Designing a nanobody against a CENP-V/GFA domain-containing protein

Our target is a CENP-V/GFA domain-containing protein from Alphaproteobacteria: MSEQHEGGCLCGATRYVFSGAPRFAIRCYCRDCQRVSGGGHAPQIAVGRDGLTVTGALKIHRRTAESGSDLEFGFCGECGSPLTKSTSRAPEIAFLYVGSLDNPAIVAEFKPVFEAARQPWDQG

We start from this nanobody, numbered sequentially along its chain: QLQLVESGGGLVQAGGSLRLSCTASGSYFYVGWFRQGPGKEREFVAYILSENGRTYYADSVKGRFTISRDNAKNTLYLQMNSLKSEDTAVYYCAALRLDSEITYVWGKGTRVTVSS

Modelled complex:
Amino acid sequence: MSEQHEGGCLCGATRYVFSGAPRFAIRCYCRDCQRVSGGGHAPQIAVGRDGLTVTGALKIHRRTAESGSDLEFGFCGECGSPLTKSTSRAPEIAFLYVGSLDNPAIVAEFKPVFEAARQPWDQG
Amino acid sequence: QLQLVESGGGLVQAGGSLRLSCTASGSYFYVGWFRQGPGKEREFVAYILSENGRTYYADSVKGRFTISRDNAKNTLYLQMNSLKSEDTAVYYCAALRLDSEITYVWGKGTRVTVSS
């Protein structure tokens, strides 16, 4: 049986549950992830969309990337904490920001992506 | 450009075995198998990470299916044992690229039919 994992926003108004191990984990250095996280990159895990349940005050901001991909950024409508990200180019998966996990230590390895946008002050 | 070609599908009796193959031409972050049964949505079956060989399986196939890779041939295998009628599906090889954005590349699929 797959283990369940939980996470949520700073204020507690938006929560999620997923089952099973994360499929993979990335550190995304793209400018969108910099703005969404407020840092130099955003660590995130990929999970199967079928196993993810989000409850509470989730709001979605949608944008089209320069590549033509449709992006959805999920955040708590009460406190603004970033929680989810999805892309039309990989519709079977959802990304969860690692900082929103109740137990972030379940993630052992990350692949850095979009490193061309990495800021010089971020792990110089 | 990444291309994927599956093979090995066919008709098999319940309890039997099949091995699917997927040959890749190009680079990927990970590669795996998905399937779509009659009247169902496409579902994850198994994948293997290109960097460290770690494998993951859907609960419905754990213990029965084994994913493996021959790096010299750039070929992915799915060994399917103890097949059940519920395993009847079109099986797709899929690879994830993480170069300019996060994108799946899909093969055309190979049909597996499990008869009772």

Every structure and binding change here is a computational prediction, not an experimental observation.

1. We begin with Phe29Leu and Leu96Glu in the binder, and the pair is predicted to weaken binding. One substitution removes an aromatic ring, and the other puts a charge in place of a hydrophobic side chain. Neither the start nor the variant can be placed reliably on the target, so contacts offer no explanation. We keep the start.

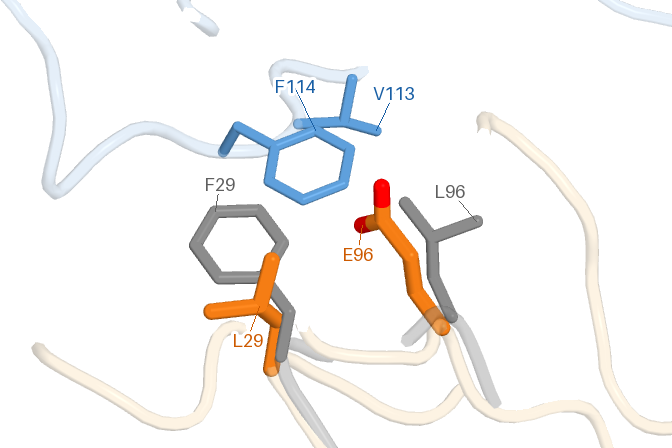
Phe29Leu and Leu96Glu, with the old binder laid onto the new pose, old side chains in gray, new ones in orange, and target Val113 and Phe114 in blue. Only one of the repeated predictions is pictured each time, with dashes for its possible hydrogen bonds; some don't hold up in repeat predictions, and the text doesn't count them.

2. Phe29Gln with Leu96Phe ranks worse than the start. Position 29 turns polar while position 96 gains a ring, but again we have no trustworthy pose to interpret, and neither substitution stays.

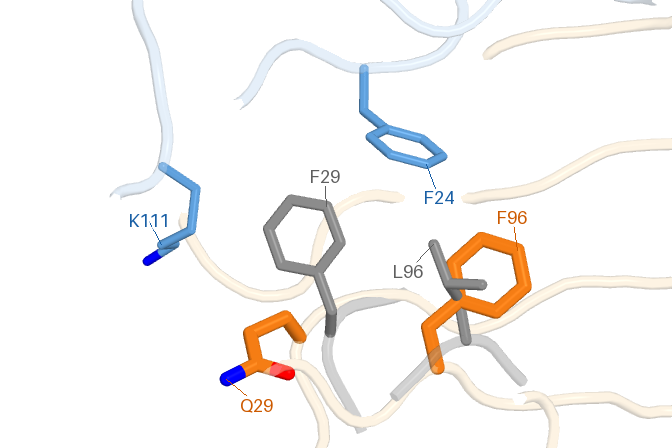
Leu96Phe and Phe29Gln, with target Phe24 and Lys111.

3. With Val31Ile and Leu98Met, predicted binding is stronger, and this becomes the best design so far. A credible pose now emerges. Binder Ile31 makes no lasting contact, while Met98 lies against target Phe24, Val113 and Phe114. Flexible, nonpolar methionine plausibly suits this hydrophobic patch, though we cannot separate the two substitutions.

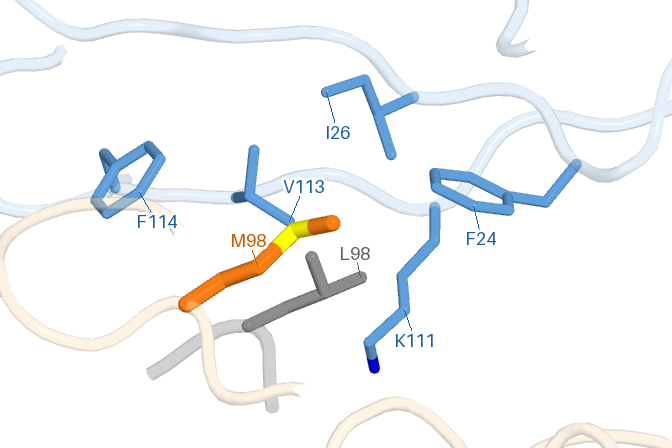
Leu98Met, with target Phe24, Ile26, Lys111, Val113 and Phe114.

4. Leu49Gln and Thr103Lys together are predicted to strengthen binding, and we carry both forward. Binder Leu49 rested on target Phe24, whereas glutamine only grazes it and Arg23. Lys103 leans on target Arg89 as threonine did, but brings two positive charges close together. The benefit may lie elsewhere: binder Tyr104 gains a backbone-to-backbone hydrogen bond with target Arg89, Tyr47 bonds to the backbone of target Arg23, and Met98 reaches target Ile26. Binder Glu51 also escapes the like charge of target Glu109, although Tyr56 loses its hydrogen bonds to the target backbone.

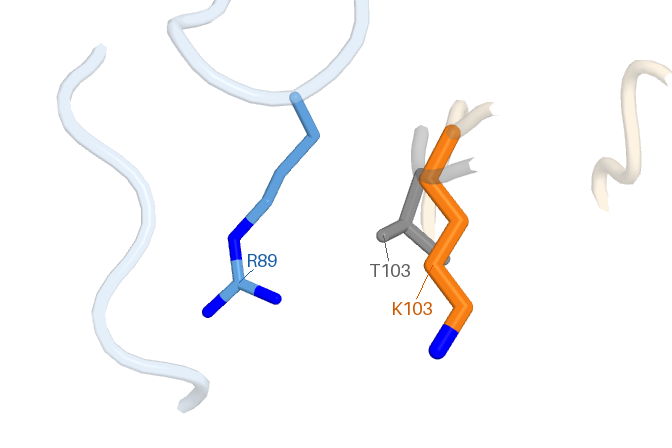
Thr103Lys, with target Arg89.

5. Tyr56Trp makes the modelled interaction stronger, so it joins the design. The tyrosine sat against target Ala21 and Arg23, yet the larger tryptophan merely brushes Ala21 and Pro22. The gain may be indirect, since binder Leu96 now meets target Ile93 and Met98 meets target Lys111.

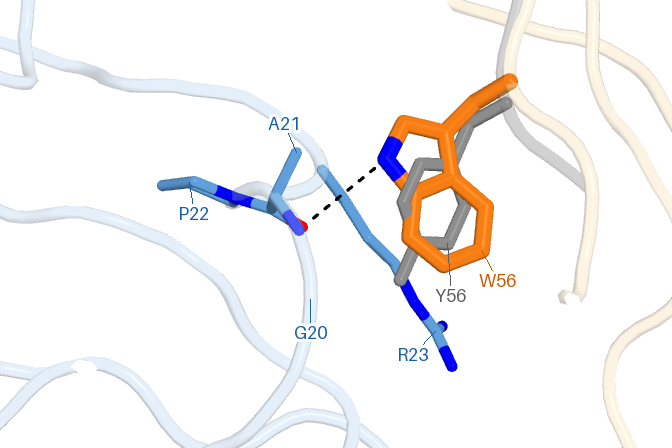
Tyr56Trp, with target Gly20, Ala21, Pro22 and Arg23.

6. Ser100His with Ile102Val ranks far worse, and we drop both. Histidine, like serine, only skims target Phe114. Binder Ile102 touches both target Phe95 and Phe114, but the shorter valine reaches only Phe95, and Met98 loses target Lys111. Poorer hydrophobic coverage is a reasonable explanation, though histidine may share the blame.

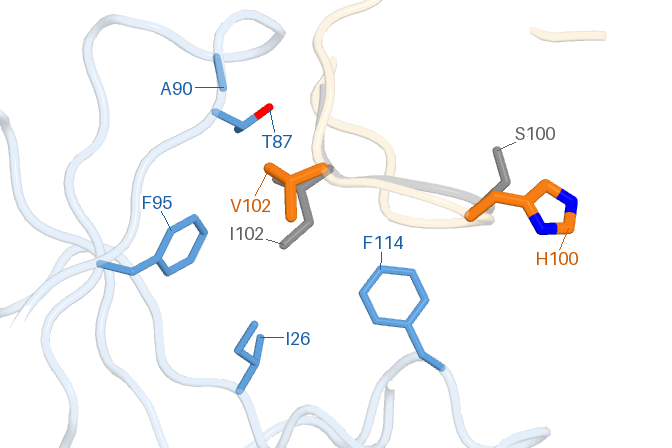
Ile102Val and Ser100His, with target residues including Phe95 and Phe114.

7. For Tyr30Val, the predicted effect is strongly negative, and we discard it. Binder Tyr30 rests against target Phe24, while the variant has no dependable pose. The contacts therefore cannot tell us whether the trouble is losing the ring or introducing a branched side chain.

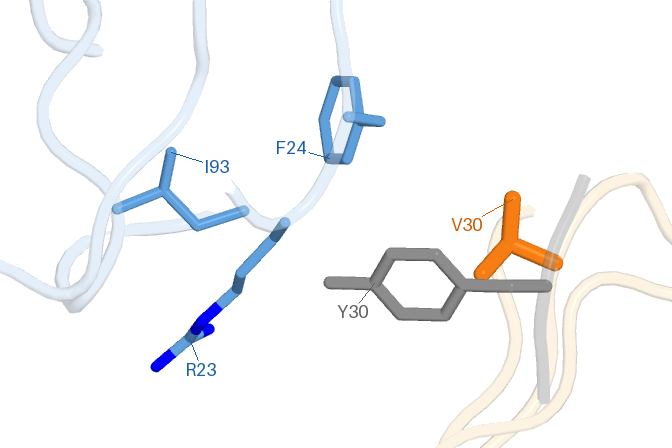
Tyr30Val laid onto the earlier design's pose, with target Arg23, Phe24 and Ile93.

8. Glu101Asp and Ile102Phe are predicted to weaken binding greatly, so neither is kept. Binder Glu101 hydrogen-bonds to target Ser67 and Ser69 and forms a salt bridge with Arg89, while Ile102 nestles against target Phe95 and Phe114. The variant cannot be placed with confidence. Aspartate may be too short for that polar network, phenylalanine too bulky beside those rings, or both.

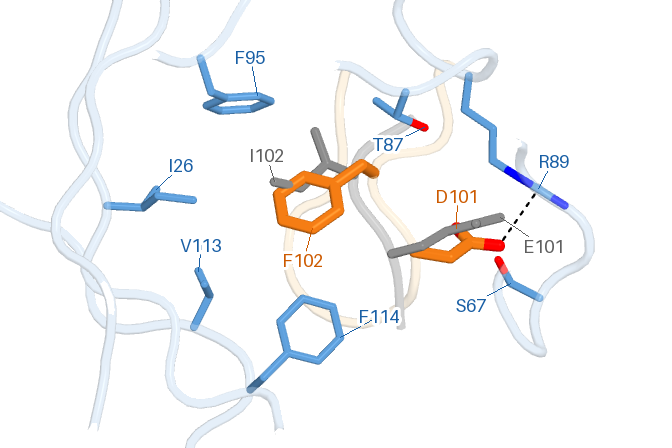
Ile102Phe and Glu101Asp, with target residues including Ser67, Arg89, Phe95 and Phe114.

9. With Asp99Met, predicted binding is much weaker, and aspartate stays. Binder Asp99 has only a glancing contact with target Phe114, yet replacing it leaves the pose uncertain. It may help shape the binder's loop, but its target contacts do not explain the result.

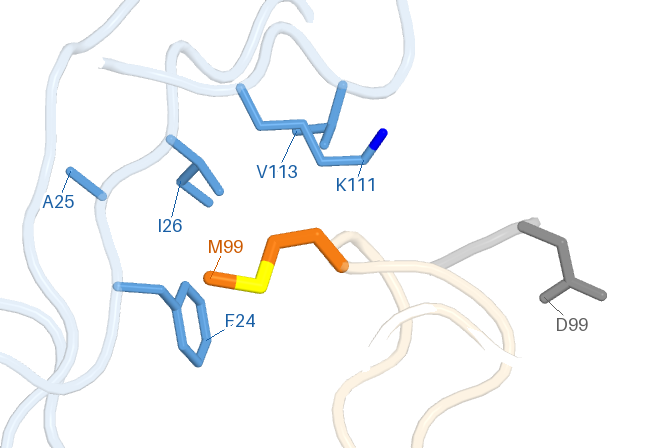
Asp99Met laid onto the earlier design's pose, with target Phe24, Ala25, Ile26, Lys111 and Val113.

10. Met98Leu with Asp99Asn makes the modelled interaction far weaker, and we set both aside. Binder Met98 spans target Phe24, Ile26, Lys111 and Val113, of which leucine retains only Val113. Binder Leu96 also loses target Ile93. Branched leucine seems to lack methionine's reach, but removing the charge at position 99 may matter too, even though its light touch on target Phe114 persists.

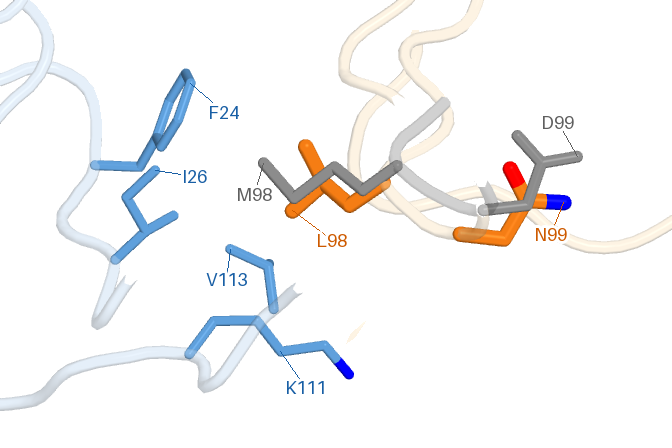
Met98Leu and Asp99Asn, with target Phe24, Ile26, Lys111 and Val113.

11. Tyr30Ala is predicted to strengthen binding greatly, making this the best design so far. Alanine gives up the contact with target Phe24 and makes no steady one of its own. Elsewhere, binder Phe44 settles against target Glu92 and Gln49 hydrogen-bonds to the backbone of target Arg23, while Leu96 and Tyr104 leave target Ile93. Since valine here fared so poorly, removing the ring is not enough. Perhaps a very small, unbranched side chain lets the binder seat itself better.

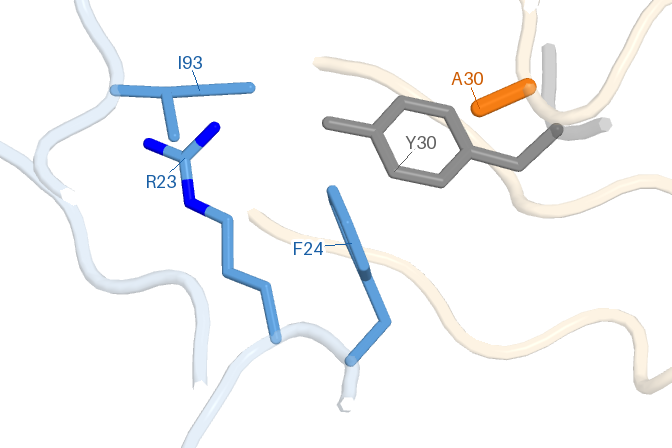
Tyr30Ala, with target Arg23, Phe24 and Ile93.

12. Tyr104Met ranks far worse, so tyrosine remains. Binder Tyr104 lies against target Ala90 and Glu92 and hydrogen-bonds to Glu92. Methionine keeps the backbone bond to target Arg89 and the Ala90 contact, but exchanges Glu92 for Ile93. The newly gained contacts of binder Phe44 and Gln49 vanish, as does that of Met98 with target Lys111. Binder Glu51 gains a salt bridge to target Lys111, Asp59 a hydrogen bond to target Ser2, and Leu96 a contact with target Ile93, apparently without compensating.

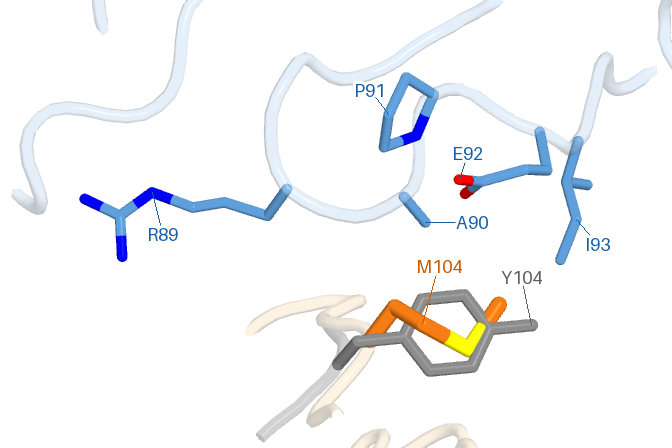
Tyr104Met, with target Arg89, Ala90, Pro91, Glu92 and Ile93.

13. For Arg54Ile with Ser100Gly, the predicted effect is strongly negative, and we keep neither. Binder Arg54 grazes target Ala21, Pro22 and Arg23, while isoleucine has no stable partner. Position 100 moves from brushing target Phe114 to brushing Arg23 and Phe24 as the binder adopts a different pose. Such light contacts do not reveal which substitution is responsible.

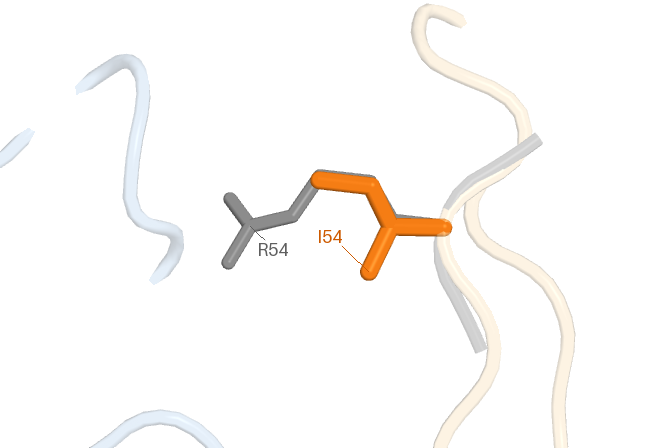
Arg54Ile, with the old binder laid onto the new pose and no target residue close enough to draw.

14. Lys103Tyr leaves predicted binding about the same, and we stay with lysine. Both side chains rest against target Arg89. Tyrosine removes the pairing of like charges without a clear benefit, which suggests that the repulsion costs little here.

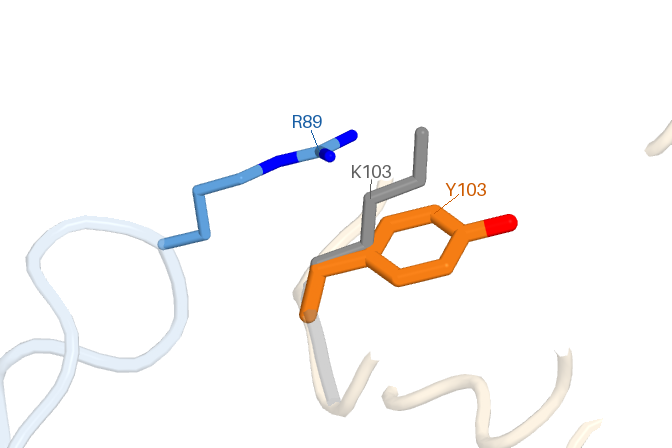
Lys103Tyr, with target Arg89.

15. With Trp56Glu and Ser100Leu, the modelled interaction gets much weaker, and both are dropped. Binder Trp56 by now lies against target Arg23, and Ser100 skims target Phe114. Neither replacement holds a contact, and the pose shifts. A broad ring may suit that arginine better than an opposite charge does, though the leucine clouds the comparison.

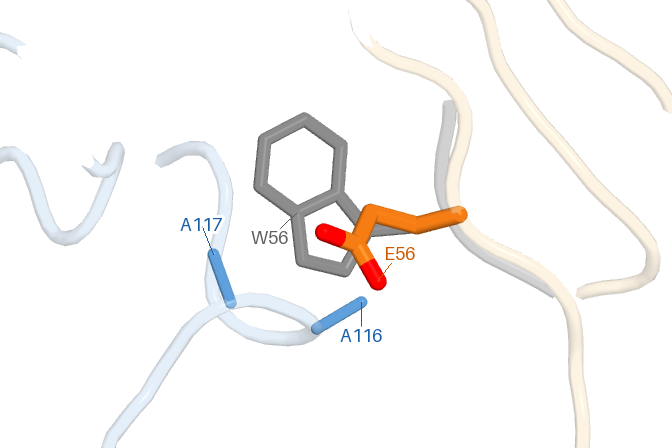
Trp56Glu, with the old binder laid onto the new pose and target Ala116 and Ala117 shown.

16. Tyr104Gln is predicted to weaken binding sharply, and we reject it. Glutamine preserves the backbone bond to target Arg89 and a hydrogen bond to Glu92, but loses the packing against Ala90 and Glu92. The other contacts rearrange just as they did with methionine. Neither a nonpolar chain nor a polar one replaces tyrosine, which suggests that this site needs ring packing and hydrogen bonding together.

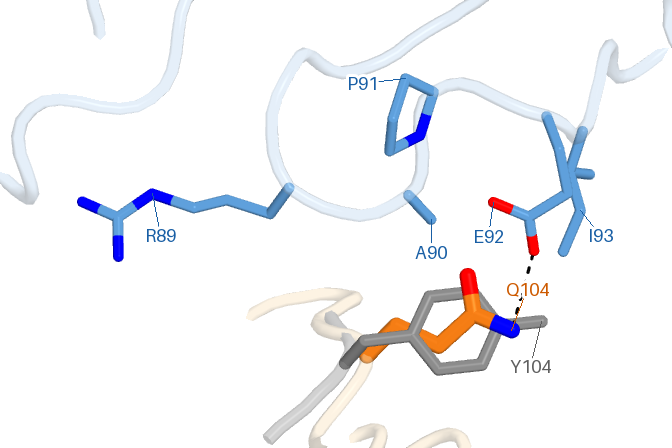
Tyr104Gln, with target Arg89, Ala90, Pro91, Glu92 and Ile93.

17. Leu96Met with Glu101Gly ranks far worse and is not kept. Binder position 96 touches target Phe24 either way, but glycine forfeits the bonds to target Ser67, Ser69 and Arg89 and only grazes Phe114. Binder Lys103 loses its packing against that arginine, and Tyr104 its backbone bond. Binder Ile102 trades target Phe114 for Ala90 as Ser100 moves onto Phe114. Losing the glutamate anchor is the likelier cause, although this variant does not isolate it.

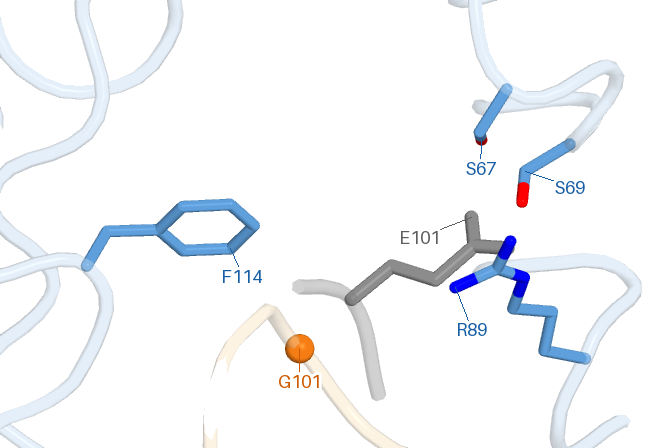
Glu101Gly, with target Ser67, Ser69, Arg89 and Phe114.

18. With Gln49Asp, predicted binding is far weaker, so glutamine stays. Binder Gln49 hydrogen-bonds to the backbone of target Arg23, whereas aspartate finds no steady contact. The pose shifts, separating binder Phe44 from target Glu92 and Met98 from target Lys111. Aspartate is shorter and lacks the amide's hydrogen-bond donor, which may explain the loss.

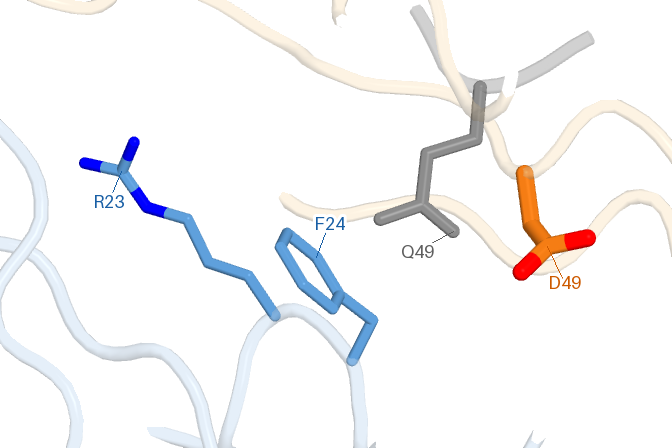
Gln49Asp, with target Arg23 and Phe24.

The best design overall carries Tyr30Ala, Val31Ile, Leu49Gln, Tyr56Trp, Leu98Met and Thr103Lys. It ranks far better than the start, and its interface is predicted with confidence.

Here is its sequence: QLQLVESGGGLVQAGGSLRLSCTASGSYFAIGWFRQGPGKEREFVAYIQSENGRTWYADSVKGRFTISRDNAKNTLYLQMNSLKSEDTAVYYCAALRMDSEIKYVWGKGTRVTVSS

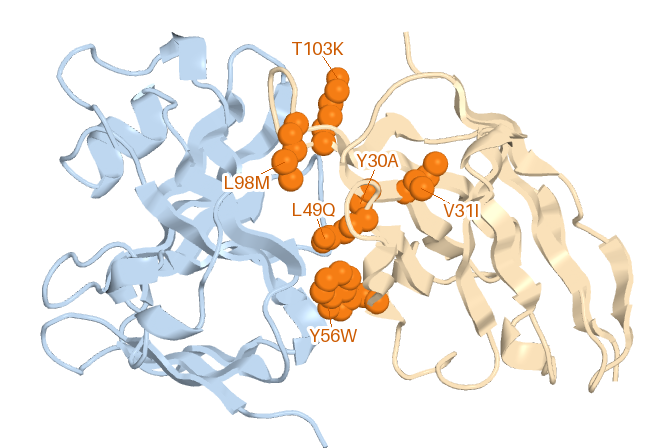
The whole final complex, with the target in pale blue, the binder in pale orange, and side chains that differ from the start as orange spheres.

So what does this target want? The predictions favor nonpolar side chains with enough reach to cover its hydrophobic patch: methionine at binder position 98 against target Phe24, Lys111 and Val113, and isoleucine at 102 against target Phe95 and Phe114. Binder Phe29 and Leu96 add to the cover on target Phe24.

Around that patch, they favor glutamate at 101 for target Ser67, Ser69 and Arg89, and tyrosine at 104 for the target loop from Arg89 to Glu92. Target Arg23 takes a backbone hydrogen bond from glutamine at 49, along with aromatic packing from binder Phe44, Tyr47 and Trp56. Position 30 does best with alanine, while 103 accepts lysine or tyrosine.

The predictions argue against valine at 30, aspartate at 49, methionine at 99 and losing the ring at 104. With less certainty, because those substitutions came in pairs, they also discourage shortening the side chains at 98, 101 and 102.